The target is the 30S ribosome-binding factor RbfA from Candidatus Legionella polyplacis: MNSDFKRVDRIASVIQRELSILIYKVLDNPKLPKFISITFVKVSKDLSYTKVYFTVCDKNKDLAVEILNHSANYLRHKLSKLLSIYTVPKLCFIYDKNIEYSRRLLKLIENINIVDRTK

The starting design is a minibinder of 91 residues: SEMEKYERLKRELIRIAEEVIRMIKKMIERLDDSSEELKRKKDELMAELEELKKELFEFIMEIEEIERIENQIKLLQPILDLLKREDAEAQ

Structure prediction before any mutation:
């Protein structure tokens, strides 16, 4: 009996590494924000879909979500060729909010200190 | 088990987030409010904190993956350490 958990984790790890390379290697879109980082990949147990979490250094996160998801089938096709597997899960690119909350907390702290200094 | 690890890490993340929010609230409460302008600025910062608190805890409850919980802890812990250091110096 195959362990679906270990197979899913193995696929997720490969997707994370290969997508980081493929996005810049094969997407030639001048509107694509630079410095996209894949932070976490979750593959469903039935291998039907993949959540691909990413960050950008640019404030154009919504545009990145749009471009990456528009290109998802193309990227899926490239992955299938690299991985030599017949079934690559459907890709869904999601902006990783984890870092957003840290940024907002730090900005709030900065604003408090500015108010404290300018009184 | 994985469920036990998940629940332990989720509780730790919640604890860290609560402490971060508490310490920021303490910073805001210490602000000078001797004038109406200063009171208004203080109130605006408190409102921002309360909104951020609500959104942060909703996000924390939604995280399903152990690795993402761990990543959020790694992002918040340095902020908590900074806040603790600044609070100690303010004493």
């Amino acid at each position: 009996m195959n362990s679906d958990f270990k197979r899913v984790d193995r696929i997720a790890s490969v997707i994370q590494r290969e997508l980081s390379i493929l996005i810049y290697k094969v997407l030639d879109n001048p509107k694509l924000p630079k410095f996209i980082s894949i932070t976490f990949v979750k593959v469903s147990k039935d291998l039907s879909y993949t959540k691909v979490y990413f960050t950008v250094c640019d404030k154009n996160k919504d545009l990145a979500v749009e471009i990456l998801n528009h290109s998802a089938n193309y990227l899926r096709h490239k992955l299938s060729k690299l991985l030599s597997i017949y079934t690559v899960p459907k890709l869904c690119f999601i902006y990783d909010k984890n870092i957003e909350y840290s940024r907002r907390l730090l900005k709030l702290i900065e604003n408090i200190n500015i108010v404290d200094r300018t009184k | 088990s994985e469920m036990e690890k998940y629940e332990r890490l989720k509780r730790e993340l919640i604890r860290i987030a609560e402490e971060v929010i508490r310490m920021i609230k303490k910073m805001i409460e210490r602000l000078d409010d001797s004038s109406e302008e200063l009171k208004r600025k203080k109130d605006e910062l408190m409102a921002e904190l309360e909104e951020l608190k609500k959104e942060l805890f909703e996000f924390i409850m939604e995280i399903e993956e152990i690795e993402r919980i761990e990543n959020q802890i790694k992002l918040l812990q340095p902020i908590l350490d900074l806040l603790k250091r600044e609070d100690a110096e303010a004493q």

The site follows the target's C-terminal helix, which presents Y101, L105, L108, I109, I112 and V115 to the binder's three helices. At one end lie the target's D96, K97 and N98, beside a patch of strand bearing F40, K42, K51 and Y53. At the other is its tail, ending in T118 and K119. Every structure and every effect on binding described here is computed, and none is measured. Each candidate is made from the current lead, initially the starting design, and compared with it.

The first candidate combines L49N in binder helix 2 with I63A in the following loop, and it ranks much lower. L49 rests against target L108, whereas I63 has no lasting contact with the target. The candidate cannot be placed on the target with confidence, so its contacts are unknown. A polar amide may suit the greasy surface poorly, or the smaller alanine may weaken the binder's own fold.

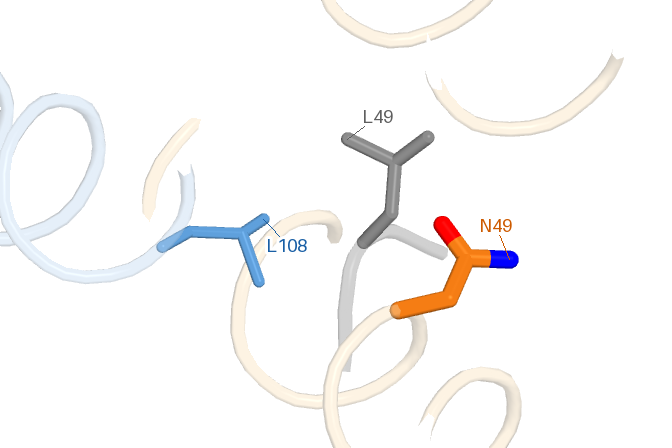
L49N near target L108, with the variant laid onto the earlier pose; in close-ups the old side chain is gray, the new one orange and target residues blue. Each close-up shows one of several predicted models, with close polar atoms joined by dashes; the text counts only contacts that most of the models share.

L49M together with I79G also ranks far below the starting design. Methionine keeps the contact with target L108, but glycine in helix 3 gives up the isoleucine's packing against target S102, L105 and L106. The binder shifts, and its E67 and R68 leave target F40. Glycine is the likelier cause, since it both removes a side chain and tends to destabilize helices, though the pair does not isolate it.

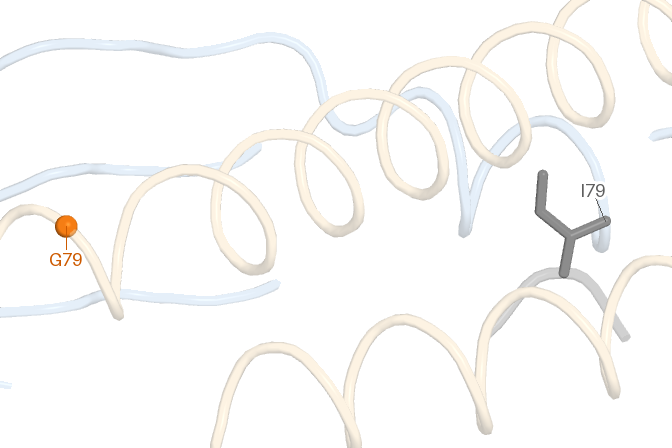
The I79G position, with the old binder laid onto the new pose.

E55L, in helix 2, leaves the ranking about where it was. The glutamate lies against target Y101 and forms a salt bridge with target R104. Leucine keeps only the tyrosine contact, which suggests that the ion pair adds little or that nonpolar packing makes up for it.

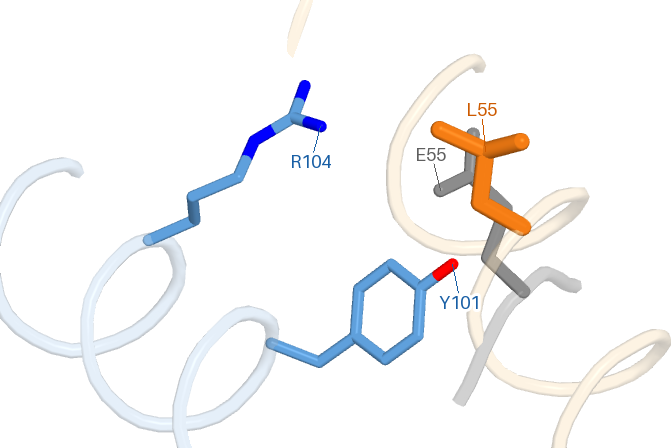
E55L beside target Y101 and R104.

With R68V in helix 3, the ranking again holds level. Valine forfeits the arginine's salt bridge to target D96 and a hydrogen bond to target N98, but preserves the backbone hydrogen bond to N98 and the packing on target F40 and Y53. The charged tip appears dispensable here. The starting design remains the current lead.

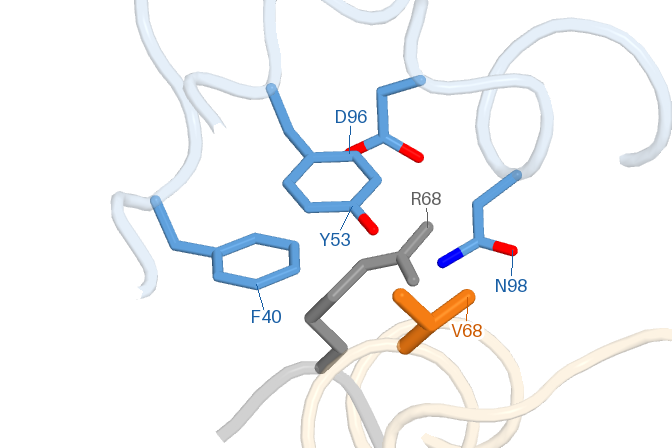
R68V among target F40, Y53, D96 and N98.

The pair L38R and Q72F ranks higher. In helix 2, L38 makes no persistent target contact, while the longer arginine lies against target K119 and hydrogen-bonds to its backbone. In helix 3, phenylalanine retains the glutamine's contact with target N98 and adds one with Y101, ring against ring. Nearby, binder N71 gains a hydrogen bond to target N98 as R68 loses one. Either replacement could account for the improvement, and both are carried into the current lead.

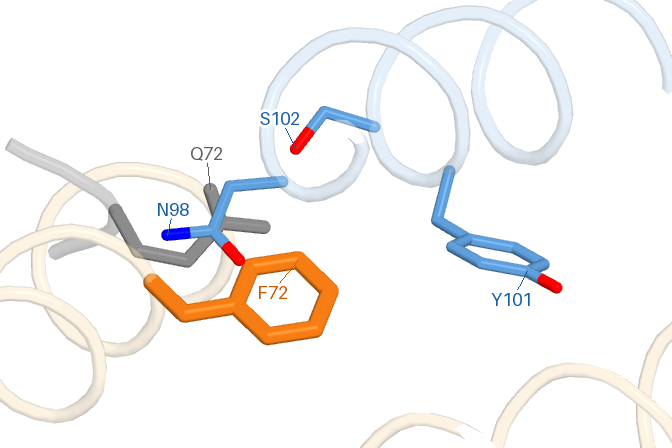
Q72F with target N98, Y101 and S102.

A candidate carrying E55R and L83I ranks about the same as this lead. Arginine cannot pair with target R104, but it maintains the packing and a backbone hydrogen bond to target Y101. In helix 3, isoleucine takes over the leucine's contact with target I109, a conservative exchange on a nonpolar surface. Neither is kept.

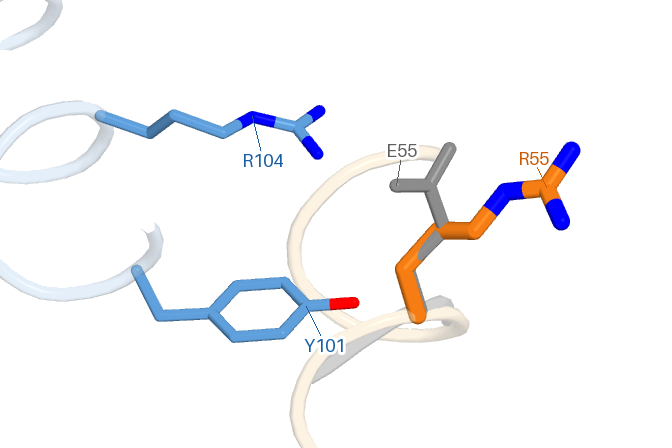
E55R next to target Y101 and R104.

Combining E55A with L76Y lowers the ranking. Alanine still touches target Y101 but loses the hydrogen bond to it and the salt bridge to target R104. In helix 3, L76 only grazes target S102 and L105, and tyrosine packs against both. Meanwhile binder R68 and N71 lose hydrogen bonds to target N98. The bulky ring may disturb the fit, or alanine may cover too little of the target's tyrosine.

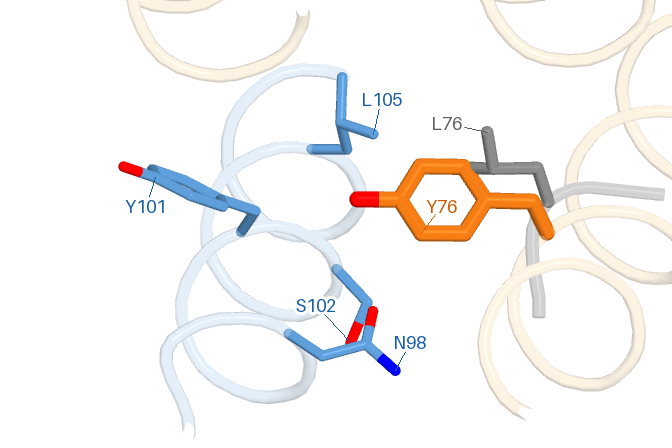
L76Y with target N98, Y101, S102 and L105.

I79R makes no appreciable difference to the ranking and is not retained. The isoleucine's contacts with target S102 and L106 give way to one with target I109. Arginine's long aliphatic stem can lie on a hydrophobic surface and its charge can stay in water. Together with the glycine candidate, this suggests that position 79 needs a substantial side chain more than a particular one.

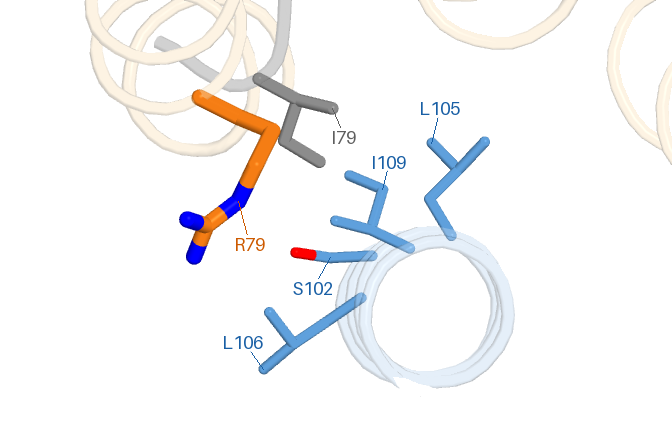
I79R near target S102, L105, L106 and I109.

E55D with L76K ranks lower than the current lead. Aspartate preserves the salt bridge to target R104 and the packing on Y101, though not the backbone hydrogen bond. Lysine hydrogen-bonds to target S102 and lies against L105. Elsewhere, binder L52 leaves target Y101, and R68 and N71 again lose hydrogen bonds to target N98. The lysine's new bond evidently does not offset the cost, which could come from either replacement.

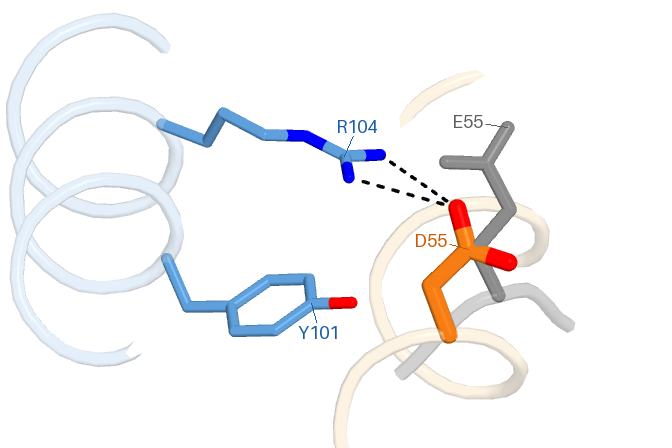
E55D beside target Y101 and R104.

On its own, L75Q in helix 3 brings the ranking down. Leucine packs against target N98 and I99; glutamine keeps the I99 contact and trades the other for a hydrogen bond to target S102. Binder E55 also parts from target Y101, and R68 from target D96. A nonpolar side chain seems to seat this helix better than an amide, which must shed water to enter the interface.

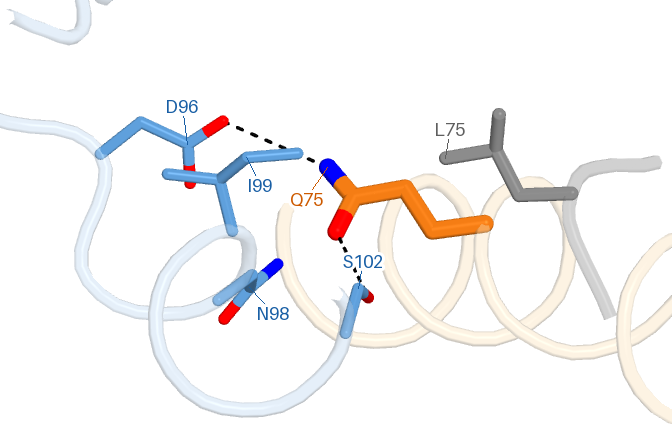
L75Q among target D96, N98, I99 and S102.

E55R, now tried alone, ranks level with the current lead. As before, the contacts with target Y101 survive and the salt bridge to target R104 disappears. That even a charge reversal is tolerated argues that this ion pair contributes little to predicted binding.

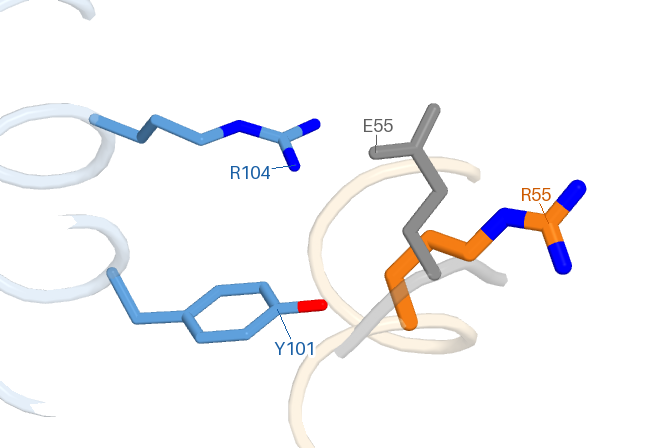
The single replacement E55R with target Y101 and R104.

The helix 3 pair N71L and L76N ranks lower. Leucine gives up the asparagine's hydrogen bond to target N98 and only brushes D96 and N98, while N76 remains as marginal to target S102 and L105 as its predecessor. Binder R38 also loses its hydrogen bond to target K119. Every candidate that replaces L76 has dropped, hinting that this leucine supports the binder's own packing, although each carries a second replacement.

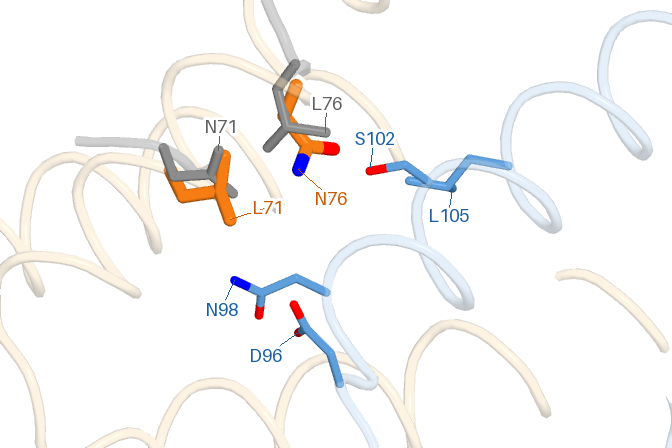
N71L and L76N with target D96, N98, S102 and L105.

N71I ranks higher and becomes part of the current lead. The hydrogen bond to target N98 is again lost, but isoleucine packs against F40 on the target's strand, a contact leucine did not make. Its branching close to the backbone may put nonpolar surface just where the ring can meet it. Far away, binder R38 adds a hydrogen bond to the backbone of target T118.

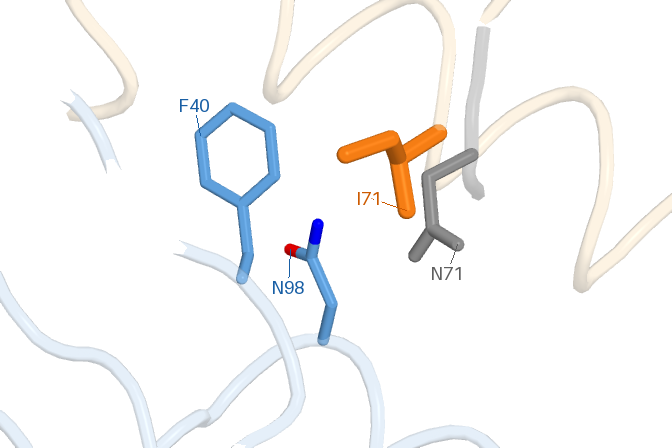
N71I with target F40 and N98.

Next comes F59W in helix 2, which ranks below the new lead. Phenylalanine nestles against target K97, N98 and Y101. Tryptophan still packs on K97 and Y101 and hydrogen-bonds to N98, but binder F72 loses its contact with target Y101, and E55 its hydrogen bond there. The larger ring probably crowds the arrangement around the tyrosine.

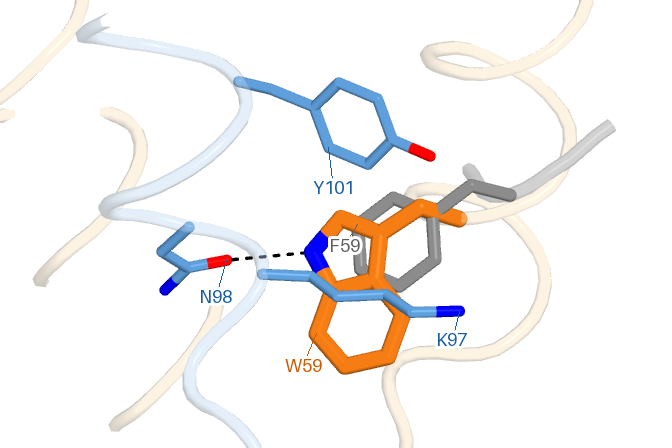
F59W against target K97, N98 and Y101.

The ranking is essentially unchanged by E48D, also in helix 2. Glutamate lies against target L108, which the shorter aspartate scarcely reaches. This contact appears to be peripheral.

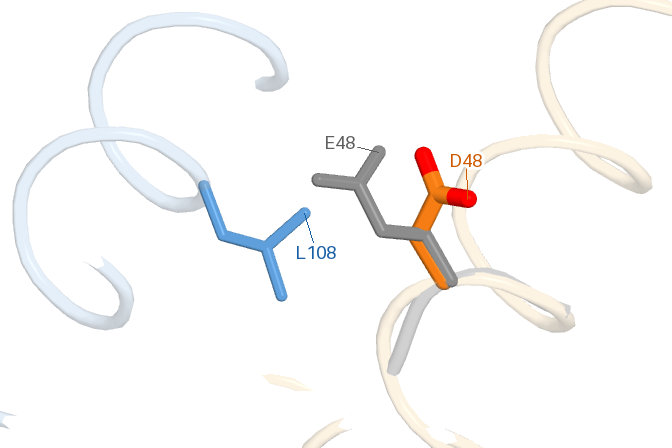
E48D near target L108.

E48P with L49M likewise ranks on a par with the current lead, and neither is adopted. Proline makes no regular target contact, while methionine takes the leucine's place on target L108. Proline usually strains a helix, and the contacts do not explain its tolerance here. The acceptance of methionine, albeit in a later lead, points further to I79G as the cause of the earlier large drop.

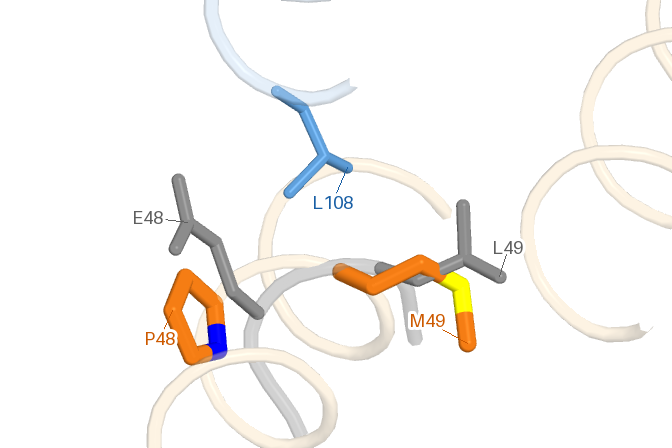
L49M and E48P beside target L108.

F59M ranks lower. Methionine touches the same target residues as phenylalanine, K97, N98 and Y101, but binder V20 and L52 lose their packing on target L105, and E55 its hydrogen bond to target Y101. Since both a larger ring and a flexible chain do worse, the size and flat shape of phenylalanine seem to matter.

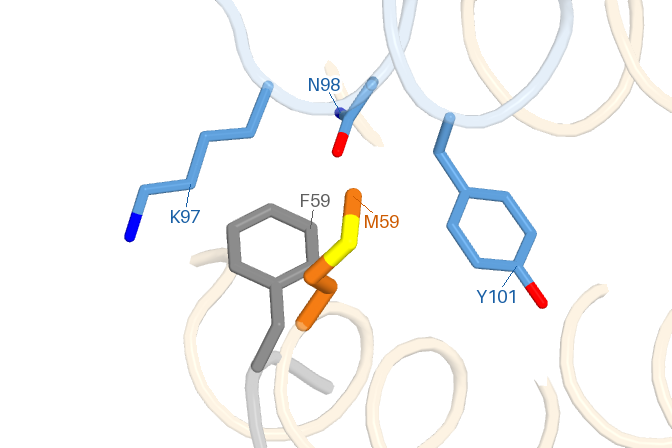
F59M against target K97, N98 and Y101.

The best design carries L38R, N71I and Q72F. It ranks far higher than the starting design, and its interface is predicted with confidence: SEMEKYERLKRELIRIAEEVIRMIKKMIERLDDSSEERKRKKDELMAELEELKKELFEFIMEIEEIERIEIFIKLLQPILDLLKREDAEAQ

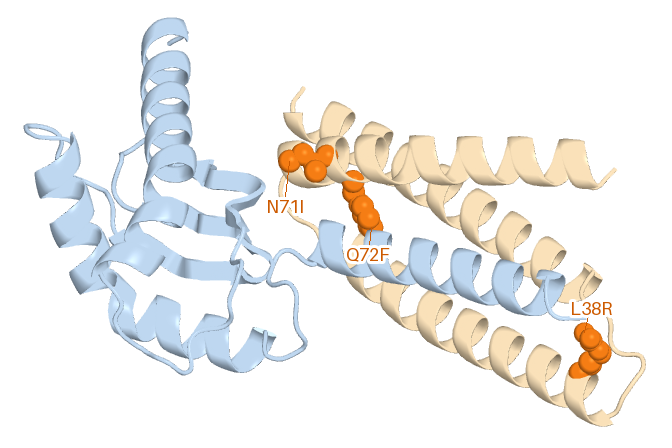
The final complex, with the target pale blue, the binder pale orange and the side chains that differ from the start as orange spheres.

The predictions favor a binder that covers the hydrophobic face of the target's C-terminal helix and reaches past both ends. Binder V20, I24, M27, I28, L31, L45, L49, L52 and L56 supply much of that cover, though only position 49 among them was varied. Around target N98, I99 and Y101, the preferred side chains are phenylalanine at 59 and leucine at 75. Isoleucine at 71 reaches target F40. Phenylalanine at 72 and arginine at 38, which bonds to the backbone of the target's tail, are favored as a pair.

There is more freedom at binder positions 48, 55, 68 and 79, and the salt bridges to target R104 and D96 each appear optional. The predictions discourage glutamine at 75 and tryptophan or methionine at 59. Less certainly, because these came in pairs, they discourage glycine at 79, asparagine at 49 or alanine at 63, and any of the replacements tried for L76. Against this target, a new hydrogen bond is not expected to help when it disturbs the packing around it.